# Tuning an antibody against phosphoribosyl-ATP pyrophosphatase

The binder, an antibody Fv, covers a mostly helical surface of bacterial phosphoribosyl-ATP pyrophosphatase. That surface includes a glutamate-rich stretch, several lysines, and a patch of tyrosines and aliphatic side chains.

Target sequence: MNNEQSLAFLSKLEKVIQDRLQNPSEESYTSKIAQKGVNKVAQKVGEEAVETVIEAVNGTEELLKEEAADLIYHLLLLLNYKGLELKDIVKVLEKRHS

Starting antibody: VH: QVQLVESGGGVVQPGRSLRLSCAASGFTFSKSNMHWVRQTPDRGLEWVAIIKYEGNKTFYADSVKGRFTISRDNYKNTLYLQMNSLRAEDTAVYFCARLGLGPVLGESGEYWGQGTLVTVSS VL: DIQMTQSPSTLSASVGDRVTITCRASQSVRRRLAWYQQKPGKAPKLLIYKADNLSTGVPSRFSGSGSGTEFTLTISGLQPDDFVTYYCLQYRSGYTFGQGTKVEIK

Computed backbone of the complex, before any changes:
Amino acid sequence: MNNEQSLAFLSKLEKVIQDRLQNPSEESYTSKIAQKGVNKVAQKVGEEAVETVIEAVNGTEELLKEEAADLIYHLLLLLNYKGLELKDIVKVLEKRHS
Amino acid sequence: QVQLVESGGGVVQPGRSLRLSCAASGFTFSKSNMHWVRQTPDRGLEWVAIIKYEGNKTFYADSVKGRFTISRDNYKNTLYLQMNSLRAEDTAVYFCARLGLGPVLGESGEYWGQGTLVTVSS
Amino acid sequence: DIQMTQSPSTLSASVGDRVTITCRASQSVRRRLAWYQQKPGKAPKLLIYKADNLSTGVPSRFSGSGSGTEFTLTISGLQPDDFVTYYCLQYRSGYTFGQGTKVEIK
């Protein structure tokens, strides 16, 4: 998978998250965590950020990849819960670059 | 419907070999890490081996390392456990499993087979 | 090798009780700790992963807590189907089950 295909997966993942927020299901982790409210979603982002830091400093490459993936997932969930999308964040970064 | 069906269990003498199979359906087998877990009434659950989908990396419990080999055929959607130099303490029910220890993003989470009994006795 | 010590081995309780089961790891597993339920003659069923996340379809009377080396599974308001065996599993470094806790009706 090339870099463009890998980055395009983030857009696909975001669409799945959006669907789970719009069409809640008892089978969906995304739906269940979102139903607990913004404080719980925010807590998960903080937890995964800490785990990512720990594995980066004192863990393995494999565990770091796992925790970073969990962090990215929950960050996307938090943004979408608040009505934002990944592209809104990218636009901020683009403005800073120019 | 997700299904994991073990086969190949039976009675075998110590020192002999046995090969277990696990037929998988209803999920993307080639993108799944697969496990063998065994159980006895007195020792409970014991993890045996994993084969990861990336690069087919394998890891084993110390109790079976060097004697057991986990493998997979992604074309046939089948997981295998080759058990060599069997000992009495290997007597157990053997489960194949896909462990779902993270967020579920589109495919279902954790699945276990029904188990197959292996008895190692003289 | 990470060793998992589960306590108690057997627990007697009544329907409606709140019970706790403890697991201790020989070294830190951070939050990579799961809880399983197993009914006689059945495969294990995942209840909780990453210390406190309820698995799909698991009733809210089950909850998990802890990090590092000490973890608890709490069942609030025991139901008849809950009088079965529970296992913890660490999955930070290899995979290690605890010895199990059998919950029996008093």
């Amino acid at each position: 998978m090339n870099n463009e295909q890998s980055l395009a997966f983030l857009s696909k993942l975001e669409k799945v998250i959006q669907d789970r927020l719009q069409n809640p299901s008892e089978e969906s982790y995304t739906s269940k965590i979102a139903q607990k409210g913004v404080n719980k979603v925010a807590q998960k982002v903080g937890e995964e950020a800490v785990e990512t830091v720990i594995e980066a400093v004192n863990g393995t490459e494999e565990l770091l990849k796992e925790e970073a993936a969990d962090l990215i997932y929950h960050l996307l969930l938090l943004l979408n819960y608040k009505g934002l999308e990944l592209k809104d964040i990218v636009k901020v970064l683009e403005k800073r670059h120019s | 419907q997700v299904q994991l069906v073990e086969s190949g269990g039976g009675v075998v003498q110590p020192g002999r070999s046995l090969r277990l199979s696990c037929a998988a359906s209803g999920f993307t087998f080639s993108k799944s890490n697969m496990h063998w877990v065994r159980q006895t009434p007195d020792r409970g659950l014991e993890w045996v081996a994993i084969i990861k989908y990336e690069g087919n990396k394998t890891f084993y419990a110390d109790s079976v390392k060097g004697r057991f080999t986990i493998s997979r055929d992604n074309y046939k959607n089948t997981l295998y456990l080759q058990m060599n130099s069997l000992r009495a303490e290997d007597t157990a029910v053997y489960f194949c499993a896909r462990l779902g220890l993270g967020p579920v993003l589109g495919e279902s989470g954790e699945y276990w087979g029904q188990g197959t009994l292996v008895t190692v006795s003289s | 090798d990470i060793q998992m010590t589960q306590s108690p081995s057997t627990l007697s309780a009544s329907v409606g009780d709140r019970v706790t089961i403890t697991c201790r790891a020989s070294q830190s597993v951070r939050r990579r700790l799961a809880w399983y339920q197993q009914k006689p003659g059945k495969a294990p069923k995942l209840l909780i992963y990453k210390a406190d996340n309820l698995s799909t379809g698991v009733p809210s009377r089950f909850s998990g807590s802890g990090s590092g080396t000490e973890f608890t599974l709490t069942i609030s308001g025991l139901q008849p189907d809950d009088f079965v065996t529970y296992y913890c599993l660490q999955y930070r470094s290899g995979y290690t089950f605890g010895q199990g806790t059998k919950v029996e009706i008093k």

Numbering runs sequentially along each chain rather than following an antibody scheme. All structures and outcomes here are computed, and none has been checked in the laboratory.

## Round 1

Problem: Heavy-chain V104 grazes target Y29, while light-chain R30 salt-bridges target E51 and rests against I54. Is V to G at position 104 with R to L at position 30 predicted to be beneficial, detrimental or neutral?

Solution: Detrimental. G104 still grazes Y29, and L30 lies against target I54 and E55. Losing a positive charge beside glutamates may be the cost, although light-chain R31 picks up E51 and the glycine could also contribute.

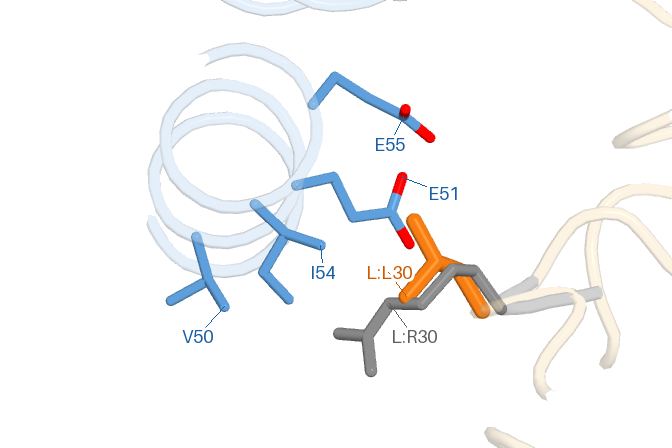
Light-chain R to L at position 30, with the old side chain gray, the new one orange, and target V50, E51, I54 and E55 blue. Only one of the repeated predictions is pictured each time, with dashes for its possible hydrogen bonds; the text follows the consensus of the predictions, so the two can differ.

## Round 2

Problem: Light-chain N53 hydrogen-bonds to target K44, and light-chain R92 salt-bridges target E55 and touches L63. N to H at position 53 with R to L at position 92: keep or toss?

Solution: Toss; predicted binding worsens greatly. No reliable bound arrangement emerges, so contacts cannot explain the drop or divide the blame.

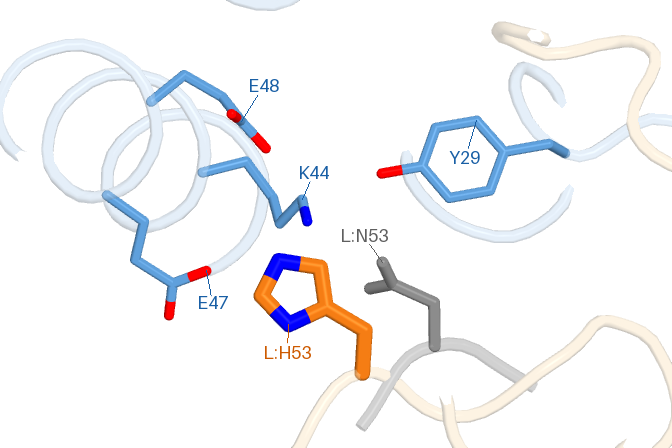
Light-chain N to H at position 53, with target Y29, K44, E47 and E48.

## Round 3

Problem: Neither heavy-chain G109 nor light-chain L54 touches the target consistently. Would G to A at position 109 with L to E at position 54 be an upgrade?

Solution: Yes, a predicted upgrade, and both substitutions carry forward. A109 makes no lasting contact, while E54 forms a salt bridge with target K32. That charge pair is a plausible reason, though this round cannot separate the two changes.

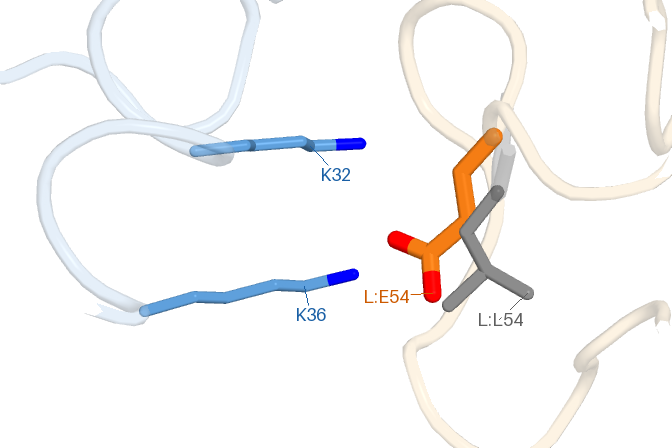
Light-chain L to E at position 54, with target K32 and K36.

## Round 4

Problem: In the best design so far, heavy-chain P103 in CDR-H3 only brushes target D70. Is predicted binding lower or higher after P to I at position 103?

Solution: Higher, and the substitution stays. I103 nestles against target Y29 and Y73, which proline touches in the starting model. The larger, branched side chain probably covers these aromatic rings more effectively.

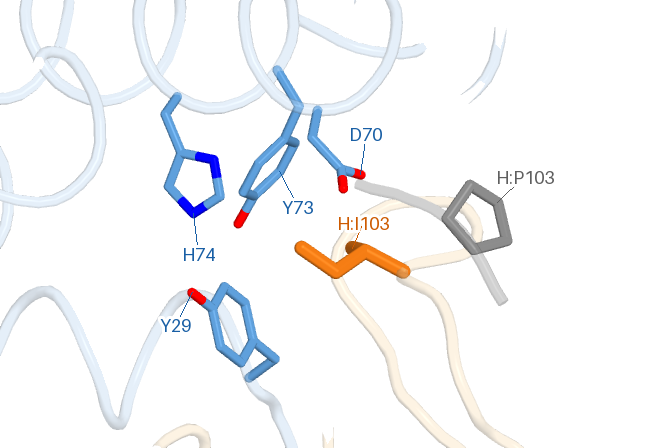
Heavy-chain P to I at position 103, with the old binder overlaid on the new pose beside target Y29, D70, Y73 and H74.

## Round 5

Problem: Light-chain S55 in CDR-L2 makes a backbone hydrogen bond to target K32. Choose a label for S to A at position 55: beneficial, detrimental or neutral.

Solution: Neutral in the prediction, so serine stays. A55 only skims K32, which suggests that the hydrogen bond adds little.

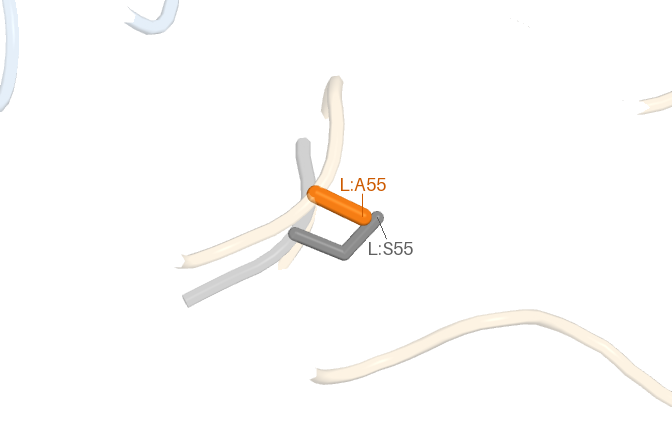
Light-chain S to A at position 55, with no target residue near enough to draw.

## Round 6

Problem: Heavy-chain L105 in CDR-H3 sits against target F9, L13 and V16. L to I at position 105: keep or toss?

Solution: Either; predicted binding is about the same, and leucine stays. I105 retains L13 and V16 but loses F9. This hydrophobic patch seems to accept either aliphatic shape.

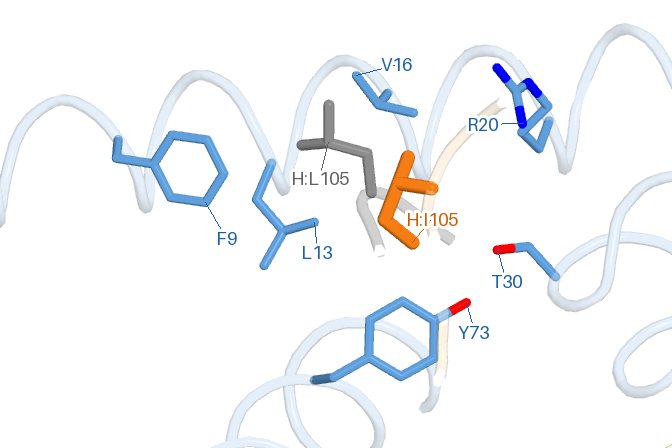
Heavy-chain L to I at position 105, with target F9, L13, V16 and Y73.

## Round 7

Problem: Heavy-chain G100 in CDR-H3 has no stable target contact. Suppose someone swaps G to F at position 100. Is that an upgrade?

Solution: No, the prediction is more of a wash, and glycine stays. F100 also fails to engage the target, so its ring presumably adds nothing to the interface.

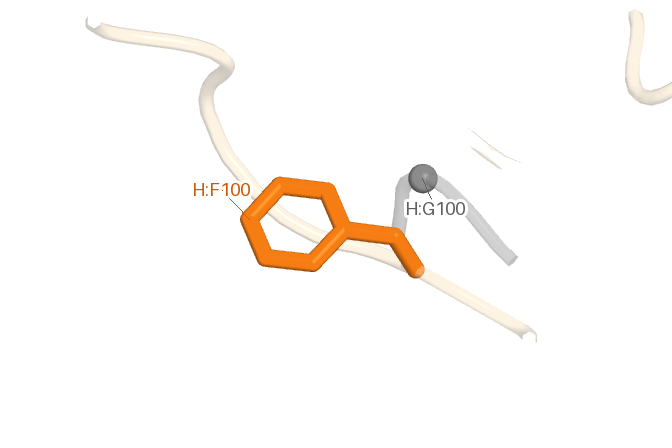
Heavy-chain G to F at position 100, with no target residue near enough to draw.

## Round 8

Problem: Light-chain K50 in CDR-L2 forms salt bridges with target E48, E67 and D70. Is predicted binding lower or higher after K to L at position 50?

Solution: Lower. L50 makes no lasting contact, and light-chain N53 slips off target Y29. The acidic cluster probably needs a positive partner, which leucine cannot supply.

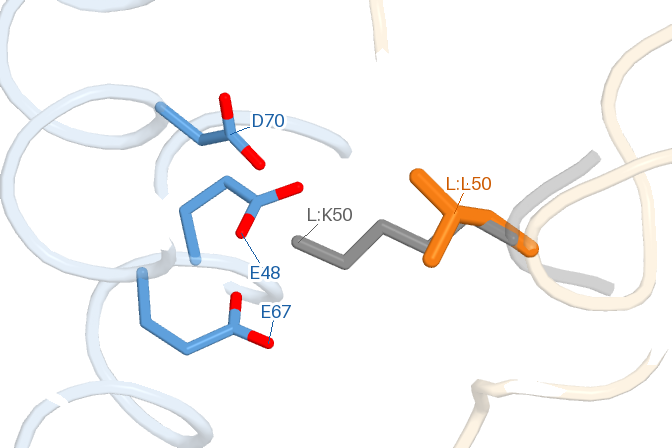
Light-chain K to L at position 50, with target E48, E67 and D70.

## Round 9

Problem: Heavy-chain L105 touches target F9, L13 and V16. Light-chain R31 salt-bridges target E47 and touches E51, close to the like-charged K44. Is L to Y at position 105 with R to P at position 31 beneficial, detrimental or neutral?

Solution: Detrimental, as modelled. Y105 keeps F9 and L13, while P31 keeps only E51. The lost salt bridge, a constrained CDR-L1 or the bulkier tyrosine could each be responsible, despite a new bridge from light-chain R32 to target E66.

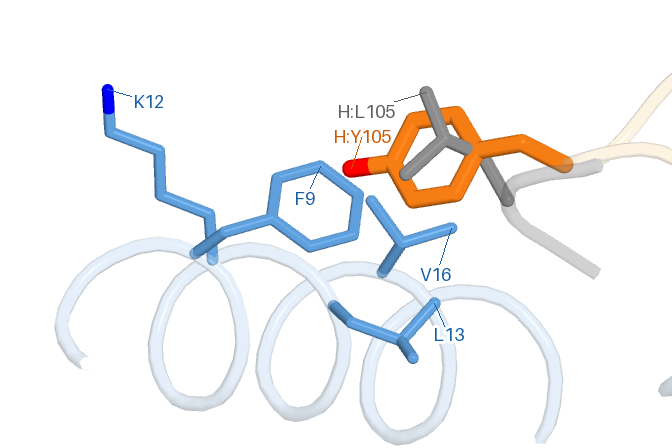
Heavy-chain L to Y at position 105, with target F9, K12, L13 and V16.

## Round 10

Problem: Light-chain R30 pairs with target E51 and touches I54, and light-chain E54 now salt-bridges target K36. R to S at position 30 with E to D at position 54: keep or toss?

Solution: Toss; predicted binding falls sharply. S30 hydrogen-bonds to E51, and D54 merely brushes target K32. Both positions lose their salt bridges, probably because serine lacks the charge and aspartate lacks the reach. Their separate costs are unknown.

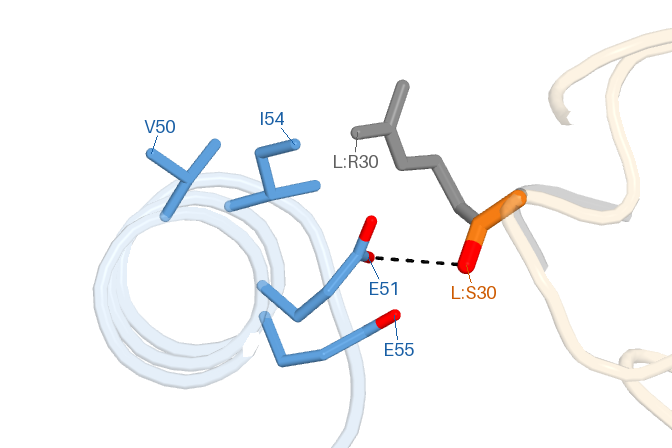
Light-chain R to S at position 30, with target V50, E51, I54 and E55.

## Round 11

Problem: Light-chain Y49, a framework residue, just reaches target Y29. Would Y to W at position 49 be an upgrade for binding?

Solution: Yes, a computed upgrade, and it joins the best design so far. W49 presses against Y29, so the larger ring system likely closes a gap that tyrosine leaves.

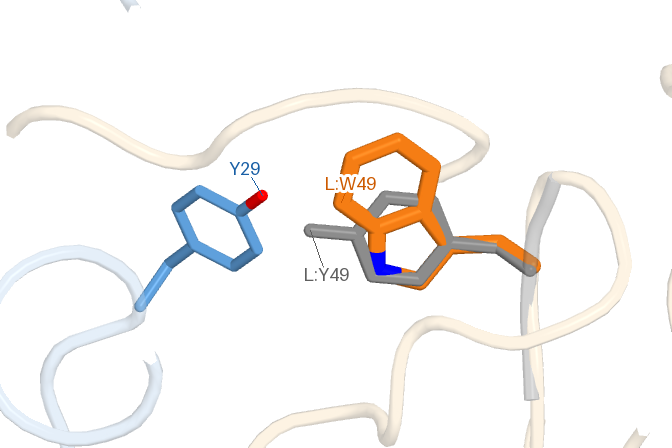
Light-chain Y to W at position 49, with target Y29.

## Round 12

Problem: Heavy-chain K52 in CDR-H2 salt-bridges target E62. Is predicted binding lower or higher after K to Q at position 52?

Solution: Neither; it is essentially the same, and lysine stays. Q52 hydrogen-bonds to E62, so a neutral polar partner appears sufficient here.

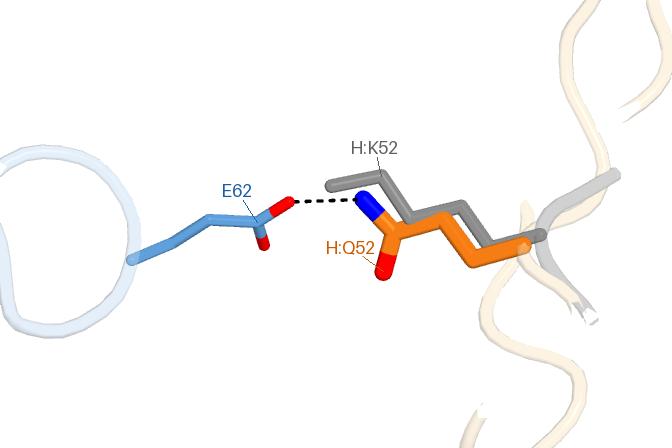
Heavy-chain K to Q at position 52, with target E62.

## Round 13

Problem: Light-chain R92 in CDR-L3 pairs with target E55 and leans on L63. Choose a label for R to S at position 92: beneficial, detrimental or neutral.

Solution: Detrimental in the prediction. S92 loses the salt bridge and scarcely reaches L63. Arginine probably serves twice here, with its charged tip meeting the glutamate and its long stem covering the leucine.

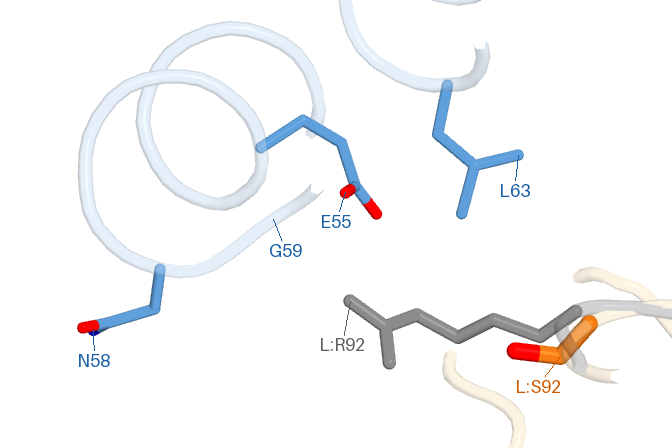
Light-chain R to S at position 92, with target E55, N58, G59 and L63.

## Round 14

Problem: Light-chain N53 in CDR-L2 touches target Y29 and hydrogen-bonds to K44. N to F at position 53: keep or toss?

Solution: Toss; modelled binding worsens. F53 contacts target Y29, K44 and H74, but the hydrogen bond is gone. Light-chain W49 also loses Y29, and heavy-chain L105 loses target Y73, so the ring may disturb useful packing elsewhere.

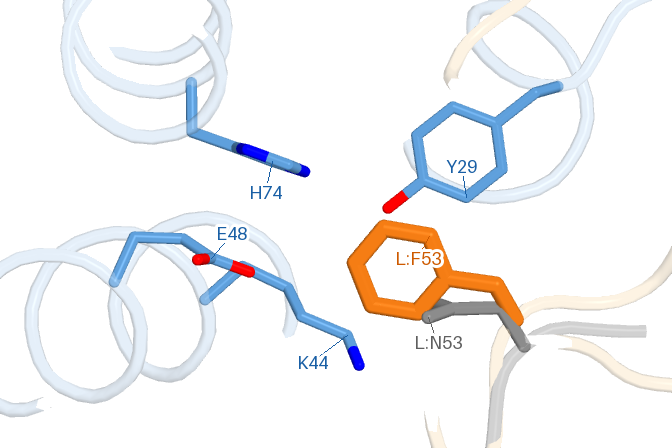
Light-chain N to F at position 53, with target Y29, K44, E48 and H74.

## Round 15

Problem: Light-chain E54 in CDR-L2 salt-bridges target K36. Suppose someone swaps E to P at position 54. Is that an upgrade?

Solution: No, a predicted downgrade. P54 only grazes target K32. Like leucine and aspartate here, it makes no salt bridge, which supports a role for glutamate's charge and length. Proline may also strain the loop.

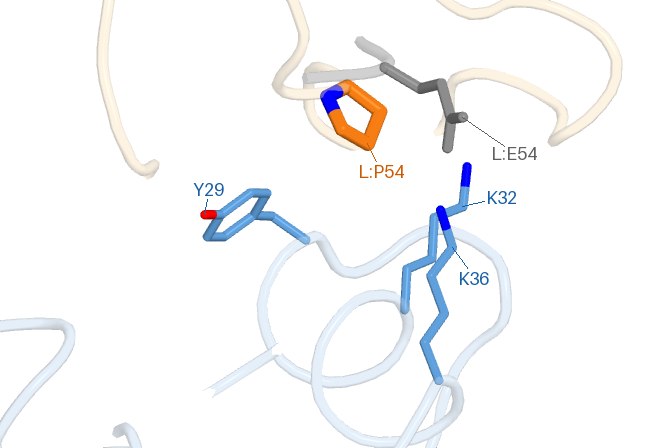
Light-chain E to P at position 54, with target Y29, K32 and K36.

## Round 16

Problem: Heavy-chain V104 has no consistent target contact, while light-chain R92 engages target E55 and L63. Is predicted binding lower or higher after V to I at position 104 with R to E at position 92?

Solution: Much lower. I104 gains target Y29 and Y73, but E92 puts a negative charge beside E55. Light-chain R30 and R32 now pair with E55, and light-chain packing on target E51 is lost. Repulsion is a likely cause, consistent with round 13, though I104 is never tested alone.

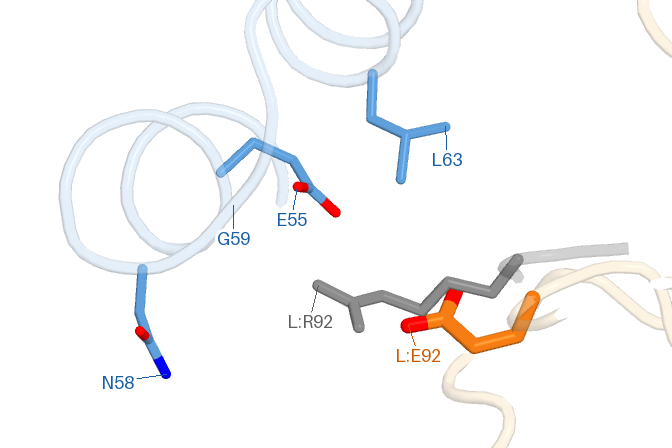
Light-chain R to E at position 92, with target E55, N58, G59 and L63.

## Round 17

Problem: Light-chain K50 bridges target E48, E67 and D70. Is K to H at position 50 beneficial, detrimental or neutral?

Solution: Detrimental, as computed. H50 offers only a hydrogen bond to E67, and light-chain W49 and S55 lose their holds on target Y29 and K32. Histidine is shorter and mostly uncharged, so, like leucine, it probably leaves the acidic cluster unsatisfied.

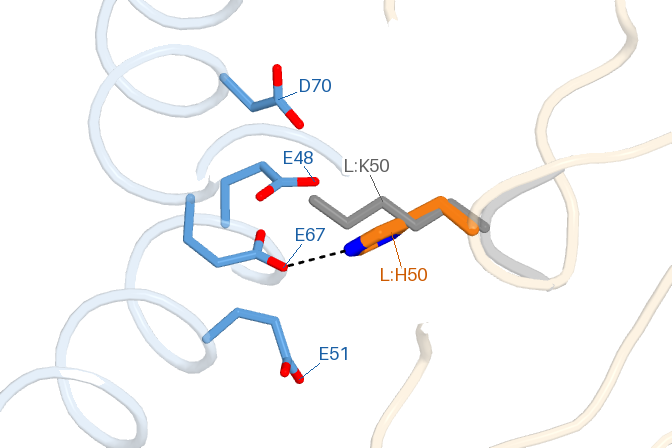
Light-chain K to H at position 50, with target E48, E51, E67 and D70.

## What this target wants from a binder

The best design overall comes from round 11 and is predicted to bind far better than the start. It carries heavy-chain P to I at position 103 and G to A at position 109, plus light-chain Y to W at position 49 and L to E at position 54.

Final antibody: VH: QVQLVESGGGVVQPGRSLRLSCAASGFTFSKSNMHWVRQTPDRGLEWVAIIKYEGNKTFYADSVKGRFTISRDNYKNTLYLQMNSLRAEDTAVYFCARLGLGIVLGESAEYWGQGTLVTVSS VL: DIQMTQSPSTLSASVGDRVTITCRASQSVRRRLAWYQQKPGKAPKLLIWKADNESTGVPSRFSGSGSGTEFTLTISGLQPDDFVTYYCLQYRSGYTFGQGTKVEIK

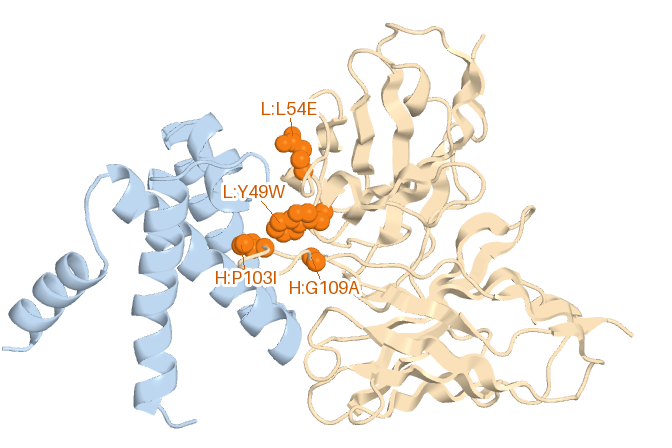
The final complex, with the target pale blue, the binder pale orange, and side chains that differ from the start as orange spheres.

The predictions favor long, positive side chains facing the target's acids, particularly light-chain K50 at E48, E67 and D70, and light-chain R92 at E55. Light-chain R30 and R31 also look worth keeping, although they change only in paired substitutions. Facing the target's lysines, the preference is for light-chain E54 near K32 and K36, and the small, polar light-chain N53 at K44.

Hydrophobic packing is favored around target Y29 and Y73, where heavy-chain I103 meets both rings and light-chain W49 meets Y29. Leucine or isoleucine suits heavy-chain position 105. Heavy-chain positions 52 and 100 and light-chain position 55 tolerate the substitutions tried, without gain.

The predictions argue against removing the charge at light-chain position 50 or 92, placing an acid beside target E55, shortening light-chain E54, or putting a bulky ring at light-chain position 53.